A minibinder against a Spirochaetota RNA 2',3'-cyclic phosphodiesterase

An arginine that meets aromatic, amide and acidic side chains of the starting binder is the most distinctive residue of this site. It belongs to the target, an RNA 2',3'-cyclic phosphodiesterase from unclassified Spirochaetota, and the binder is a helical miniprotein of 71 residues. All structures and outcomes here come from computed predictions, not from measurements.

Target sequence: MDMRAFIAVNLPELIMEDIAQFIGECGKHQIDGINYVPAANIHITLKFLGDIEEDDLESISAELAGLKWKPTRIKTEGIGGFPDLPGARVLWIGLKSNPELVEIQSRIEEICRSFGIPPEEKSFKPHLTIARIKGKIGSKLLNFFKEFPRKTFGGFIPDGFHLFQSKLSPSGPSYKVIRSFKKGG

Starting binder sequence: MSREDRNLSPAERDERREARNRRLIRALVERSPAARPFYEALEGIFSTQELLNQLQEYFAPTFLEVARALR

The predicted pose of the binder on its target:
């Protein structure tokens, strides 16, 4: 039986709370046409696995447990959007350049490739998705972002990463931790 | 992915997954005109698998119908 899974780094509570406050302020400038991500669902995605069979997931999980990675400080930086901020369909909080985060993501890509999971052909661009936009991002919200060209929510040193199950219902996704990969295993 | 897919090479599994992902995206966009601008804005930025994930999370009811129909 297949399950939908992804690998991600969680935010500490204080940063999550600051982002939740910021999302609330964004909502004061525009709510129509924007699906804001609940703060508890915000994370740094390292790899989507898609639909994967349980046996493969268990094997990937075992390989992930063998990864060694250095403590690294992850720092937030700025507000952006894909494809760009004025035309955004995905609104995000940026992260400062972090070679160790890039390295661990590359190691995860190598593991996943051996199980036939499609590689990411684009450069890894770590970010925190905070909204998806159905309509258009309006001038009030864009002007609000212009006041914060280098908005930061601080930084933290993660103590691990997690394998998540994503279950999709008509109301959207819900996430459940399958396994945590912390310092010491 | 079925048990018989375990006999495929990683490259063959990759191709099978990519083909399925593209089929799901196409079916979703055909069923939901609102998904087309979303897909077109993001296709050059995300891999097919990551783009499908974005579409699934945003157009969940339509995706569930499409996924059921393609079984």
């Amino acid at each position: 039986m297949d399950m939908r899974a992804f690998i991600a780094v969680n935010l500490p509570e204080l940063i999550m709370e600051d982002i939740a406050q910021f999302i609330g302020e964004c909502g004061k400038h525009q709510i129509d046409g924007i699906n804001y991500v609940p703060a508890a669902n915000i994370h740094i995605t390292l790899k989507f696995l898609g639909d994967i069979e349980e046996d493969d997931l268990e094997s990937i999980s075992a390989e992930l447990a063998g990864l060694k990675w250095k403590p690294t400080r992850i720092k937030t930086e700025g507000i952006g959007g894909f494809p760009d901020l004025p035309g955004a369909r995905v609104l995000w909080i940026g992260l400062k350049s972090n070679p160790e985060l890039v390295e661990i993501q590359s190691r995860i890509e190598e593991i996943c490739r051996s199980f036939g999971i499609p590689p990411e052909e684009k450069s890894f661009k770590p970010h925190l998705t905070i909204a998806r936009i159905k309509g258009k991002i309006g001038s009030k919200l864009l002007n609000f972002f212009k006041e914060f060209p280098r908005k930061t929510f601080g930084g933290f040193i993660p103590d691990g990463f997690h394998l998540f199950q994503s279950k999709l219902s008509p109301s959207g996704p819900s996430y459940k931790v399958i396994r945590s990969f912390k310092k010491g295993g | 992915m079925s048990r018989e897919d375990r006999n495929l090479s990683p490259a063959e599994r990759d191709e099978r997954r990519e083909a399925r992902n593209r089929r799901l995206i196409r079916a979703l966009v055909e069923r939901s005109p609102a998904a087309r601008p979303f897909y077109e804005a993001l296709e050059g930025i995300f891999s097919t698998q990551e783009l499908l994930n974005q579409l699934q999370e945003y157009f969940a009811p339509t995706f569930l119908e499409v996924a059921r129909a393609l079984r």

The arginine is target Arg132. In the starting model, binder helix 4 runs past it and past target Arg4 and Phe48. Helix 2 lies against target Asp51 and Pro118, helix 3 against target Phe82, Pro83 and Arg89, and helix 5 against target Leu168 to Pro170. Each step makes one substitution in the parent, meaning the best design so far.

Step 1. Carrying Glu50Gly, the binder is predicted to bind like the parent. Glu50, in binder helix 4, rests on target Phe48 but sits near the like charge of target Glu120. Glycine removes both features. The binder gains contacts with target Pro119, Glu121 and Lys122, while helix 2 loses some with target Gly116 and Pro118. These changes may cancel, and the substitution is not kept.

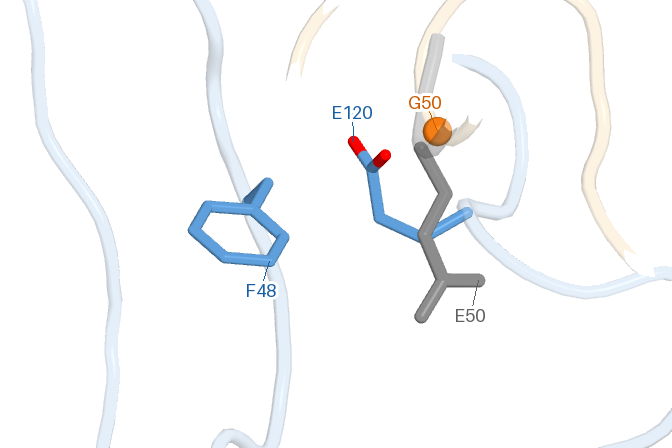
Glu50Gly, with the old side chain in gray, the new residue in orange, and target Phe48 and Glu120 in blue. Throughout, dashed lines are the polar contacts of just the one model drawn; the text counts only contacts that most of the models share.

Step 2. Consider Ala41Phe. Relative to the parent, predicted affinity is sharply lowered. Ala41, in binder helix 3, sits against target Pro83. The ring keeps that contact and reaches target Arg89, but binder Asp14 and Glu18 come away from target Gly116 and Pro118. The added bulk probably disturbs how the binder seats, so alanine stays.

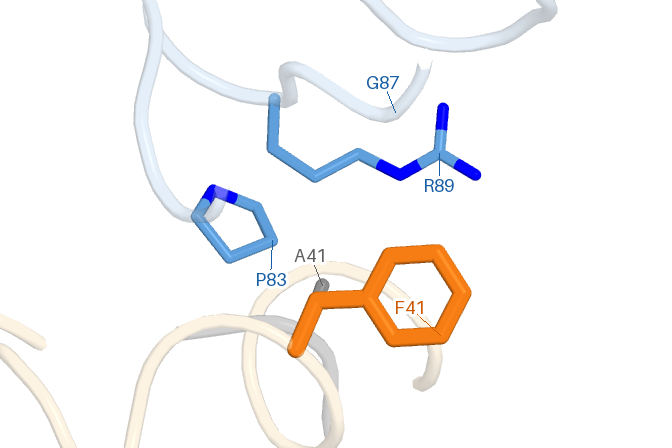
Ala41Phe beside target Pro83, Gly87 and Arg89.

Step 3. Should Glu18Leu be adopted, the target is expected to be held about as tightly. Either side chain at this helix 2 position lies against target Pro118, which suggests that the contact needs only a stretch of hydrocarbon. A new salt bridge from binder Arg6 to target Glu53 brings no evident benefit, and the parent is unchanged.

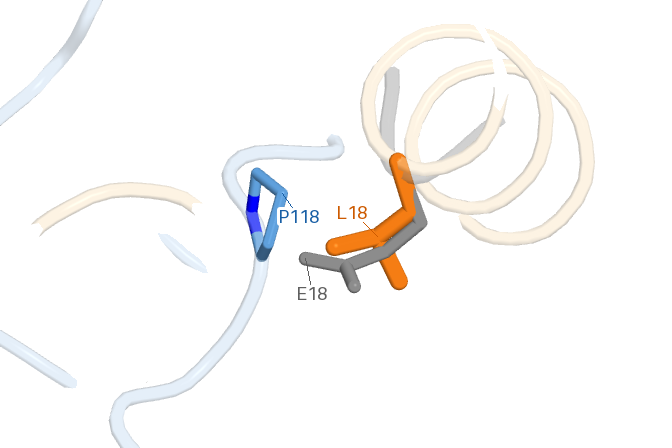
Glu18Leu next to target Pro118.

Step 4. Against the target, the Glu57Pro variant is predicted to perform far worse than the parent. Glu57, in binder helix 4, forms salt bridges with target Arg4 and Arg132, hydrogen-bonds to target Tyr175 and touches target Pro173. With proline, the binder cannot be placed reliably. Losing the carboxylate and distorting the helix are both plausible causes, and this step cannot separate them. Glutamate stays.

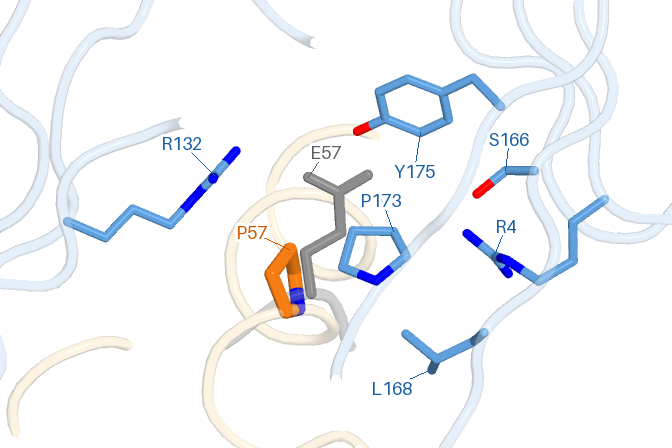
Glu57Pro among target Arg4, Arg132, Pro173 and Tyr175.

Step 5. In mutant Ala41Tyr, modelled target binding is greatly diminished. Where alanine fits against target Pro83, tyrosine yields no trustworthy arrangement of the complex, so its contacts are unknown. Taken with the phenylalanine result, this suggests that helix 3 has too little room here for an aromatic ring. The substitution is dropped.

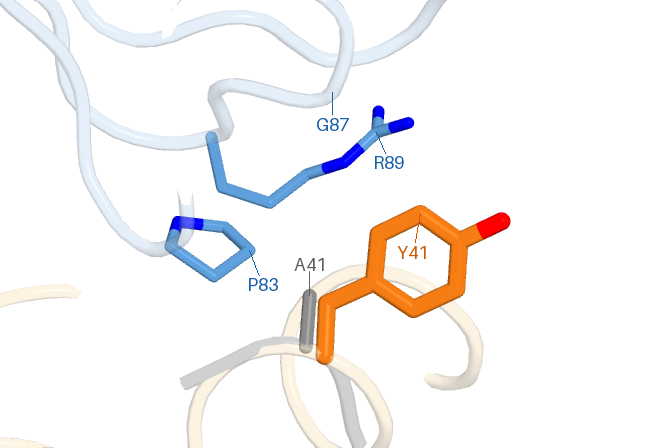
Ala41Tyr with target Pro83, Gly87 and Arg89.

Step 6. Predicted affinity for the Pro37Asp variant goes up. Pro37, in binder helix 3, only grazes target Arg89, whereas aspartate forms a salt bridge with it. Nearby, binder Phe38 picks up target Val90, and binder Ala41 shifts from target Pro83 to Arg89. The charge pair is a likely contributor, though removing proline may also let the helix settle differently. This variant becomes the parent.

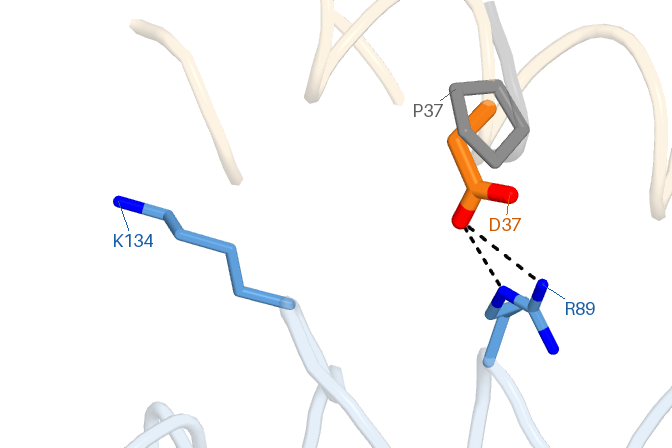
Pro37Asp near target Arg89 and Lys134.

Step 7. Carrying Ser47Glu, the binder is predicted to bind far worse than the parent. Ser47, in the binder loop between helices 3 and 4, hydrogen-bonds to target Glu120. The variant gives no dependable model of the complex. A reasonable inference is that a carboxylate here is repelled by that same target glutamate. Serine is retained.

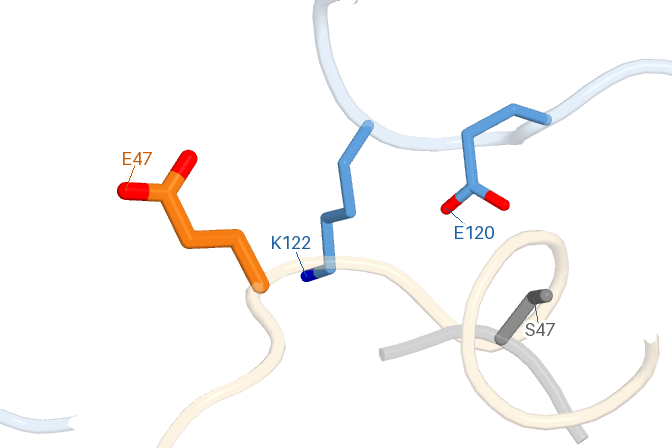
Ser47Glu laid onto the parent's pose, with target Glu120 and Lys122.

Step 8. Consider Gln54Asp. Computed affinity is neither raised nor lowered appreciably. Gln54, in binder helix 4, hydrogen-bonds to target Arg132, and aspartate turns this into a salt bridge. Binder Glu57 meanwhile loses its close packing against that arginine. A second acid may add little where the charge already has a partner, and the parent stands.

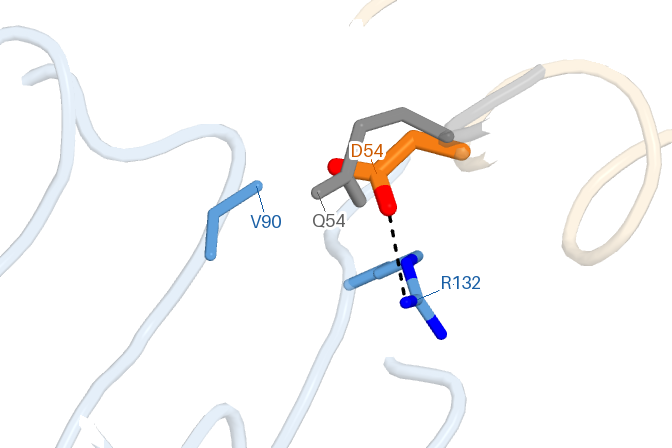
Gln54Asp beside target Val90 and Arg132.

Step 9. Should Ser47Ile be adopted, the predicted hold on the target is about equally tight. Isoleucine gives up the hydrogen bond to target Glu120 and instead lies against target Pro118, Glu120 and Glu121. The loop thus tolerates a larger side chain with no hydroxyl, which supports charge as the trouble in step 7. Isoleucine is not carried forward.

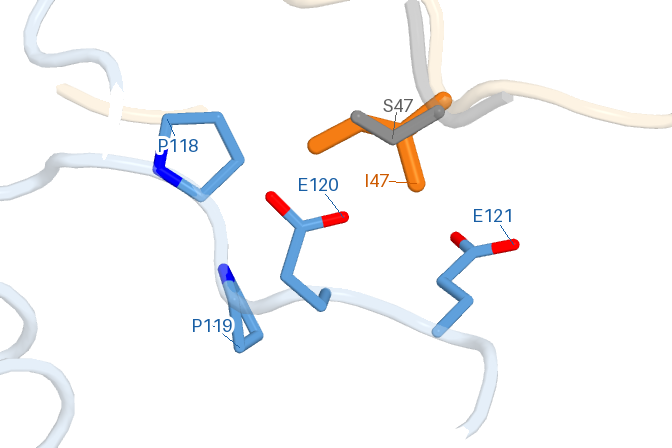
Ser47Ile along target Pro118, Pro119, Glu120 and Glu121.

Step 10. Against the target, the Gln54Glu variant is predicted to perform on par with the parent. Like aspartate, glutamate replaces the hydrogen bond to target Arg132 with a salt bridge. Since acids of both lengths only match the amide, a neutral polar partner appears sufficient here. Glutamine remains.

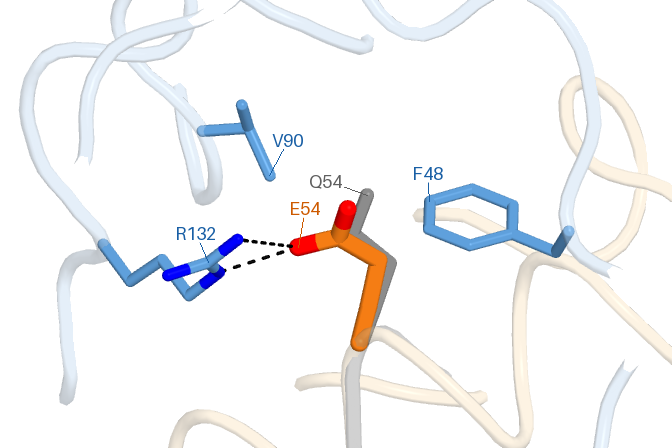
Gln54Glu with target Phe48, Val90 and Arg132.

Step 11. In mutant Phe38Asp, predicted target binding is preserved. Phe38, in binder helix 3, leans on target Arg89, Val90 and Arg132. Aspartate trades that packing for a salt bridge to target Arg89, while binder Asp37 loses its own. The neighboring acids seem to compete for one partner, so the bridge simply moves. The parent is kept.

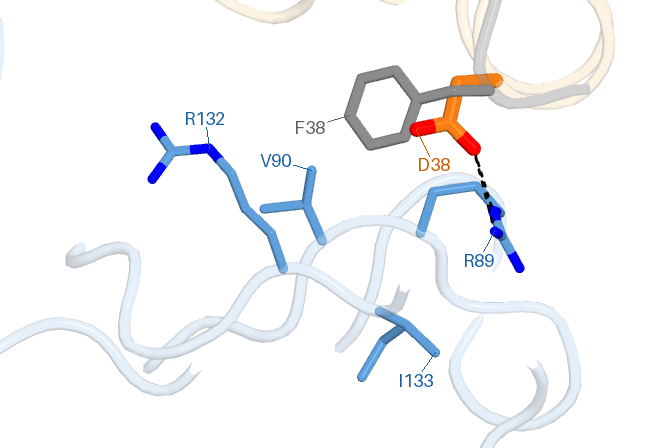
Phe38Asp among target Arg89, Val90, Arg132 and Ile133.

Step 12. Predicted affinity for the Glu50Gly variant, now made in the parent carrying Asp37, goes up. Glycine again removes a negative charge near target Glu120, and binder Ser47 exchanges its bond to that side chain for hydrogen bonds to the backbone of target Pro119 and Glu120. In this parent, binder Glu50 has no packing against target Phe48 to lose, which may explain the difference from step 1. The variant becomes the parent.

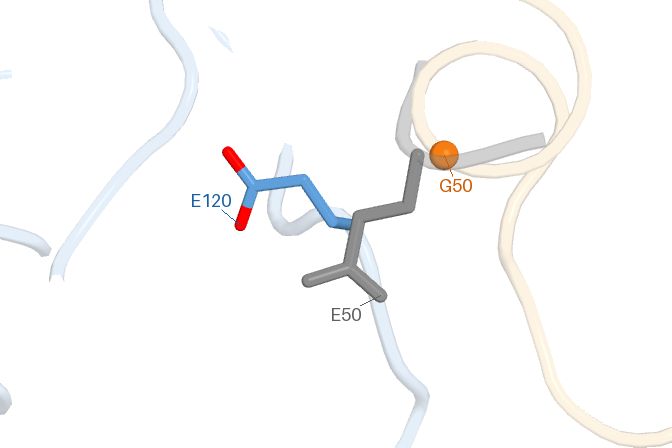
Glu50Gly next to target Glu120.

Step 13. Carrying Ala60Asn, the binder is predicted to bind worse than the parent. Ala60, in binder helix 5, only brushes target Ser169 and Gly172. Asparagine presses against both and against target Leu168, and hydrogen-bonds to the target backbone at Ser169. However, binder Gln49 and Tyr58 lose hydrogen bonds to the backbone of target Phe48 and Arg132, respectively. The local gain may cost the fit elsewhere, and alanine stays.

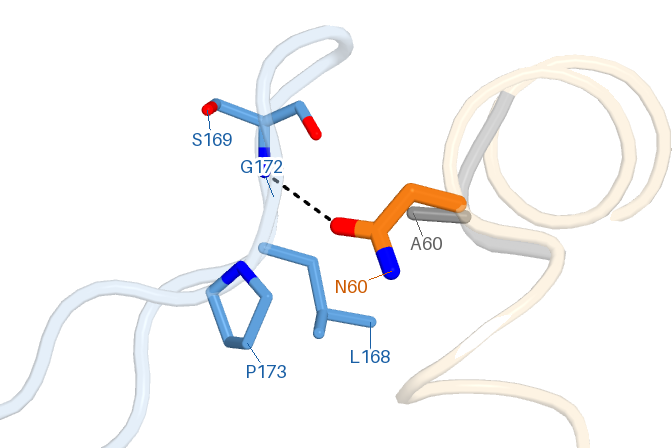
Ala60Asn beside target Leu168, Ser169, Gly172 and Pro173.

Step 14. Consider Tyr58Asp. Relative to the parent, modelled affinity is lowered. Tyr58, in binder helix 4, lies across target Asn35, Arg132, Ile133 and Lys134, and hydrogen-bonds to the target backbone at Gly33, Arg132 and Lys134. Aspartate bonds to target Asn35 and Lys134 and still touches Arg132, while binder Asp37 loses its bridge to target Arg89. A short, charged group probably covers this surface poorly and is costly to strip of water. It is not kept.

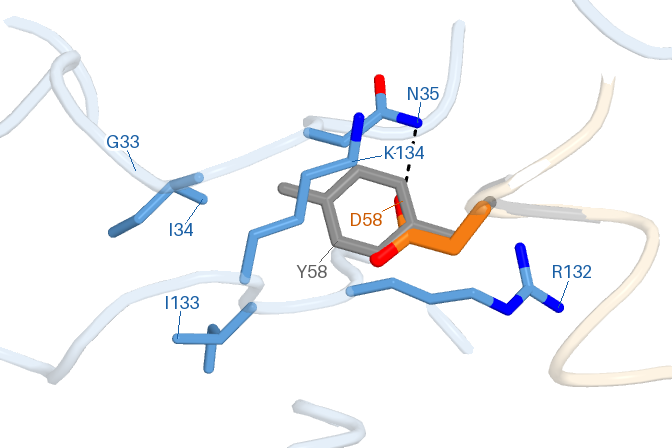
Tyr58Asp among target Gly33, Asn35, Arg132, Ile133 and Lys134.

Step 15. Should Tyr58Leu be adopted, the target is expected to be held more tightly. Leucine keeps the packing against target Asn35, Arg132 and Lys134 without tyrosine's hydrogen bonds. The bridge from binder Asp37 to target Arg89 disappears here too, so its loss alone is unlikely to explain step 14. The contact changes are losses and do not account for the gain, though a compact nonpolar group may suit the hydrocarbon stems of arginine and lysine. Leucine is kept.

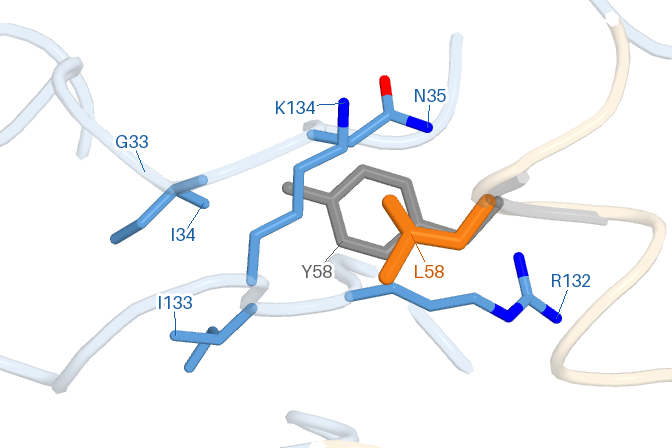
Tyr58Leu with target Gly33, Asn35, Arg132, Ile133 and Lys134.

The best design overall combines Pro37Asp, Glu50Gly and Tyr58Leu. It is predicted to bind far better than the starting binder, and its interface is modelled with confidence.

Final binder sequence: MSREDRNLSPAERDERREARNRRLIRALVERSPAARDFYEALEGIFSTQGLLNQLQELFAPTFLEVARALR

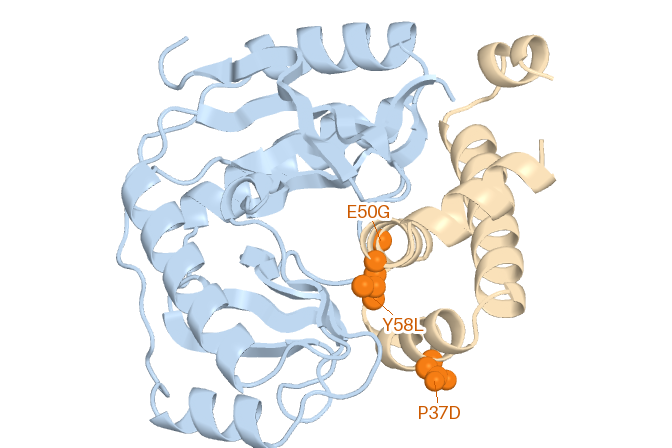
The final complex, with the target in pale blue, the binder in pale orange and the side chains that differ from the start as orange spheres.

The predictions favor a binder with a polar center on helix 4. Binder Glu57 pairs with target Arg4 and Arg132, supported by hydrogen bonds from binder Asn53, Gln54 and Gln56, and an amide serves as well as an acid at position 54. Around this center, binder Leu42, Ile45 and Phe46 cover target Phe82, binder Phe63 and Leu64 cover target Leu168, and binder Arg6, Arg13 and Arg20 meet target acids. These outer contacts appear in the final model, but no substitution tests them.

Among the binder positions tested, the predictions prefer leucine to tyrosine or aspartate at 58, small side chains at 41 and 60, and glycine at 50 once Asp37 is present. Aspartate is preferred to proline at 37, although its salt bridge is absent from the final model. Positions 18 and 38 tolerate the changes tried, and 47 accepts uncharged serine or isoleucine. The predictions argue against aromatic rings at 41, proline at 57, asparagine at 60, and negative charge close to target Glu120.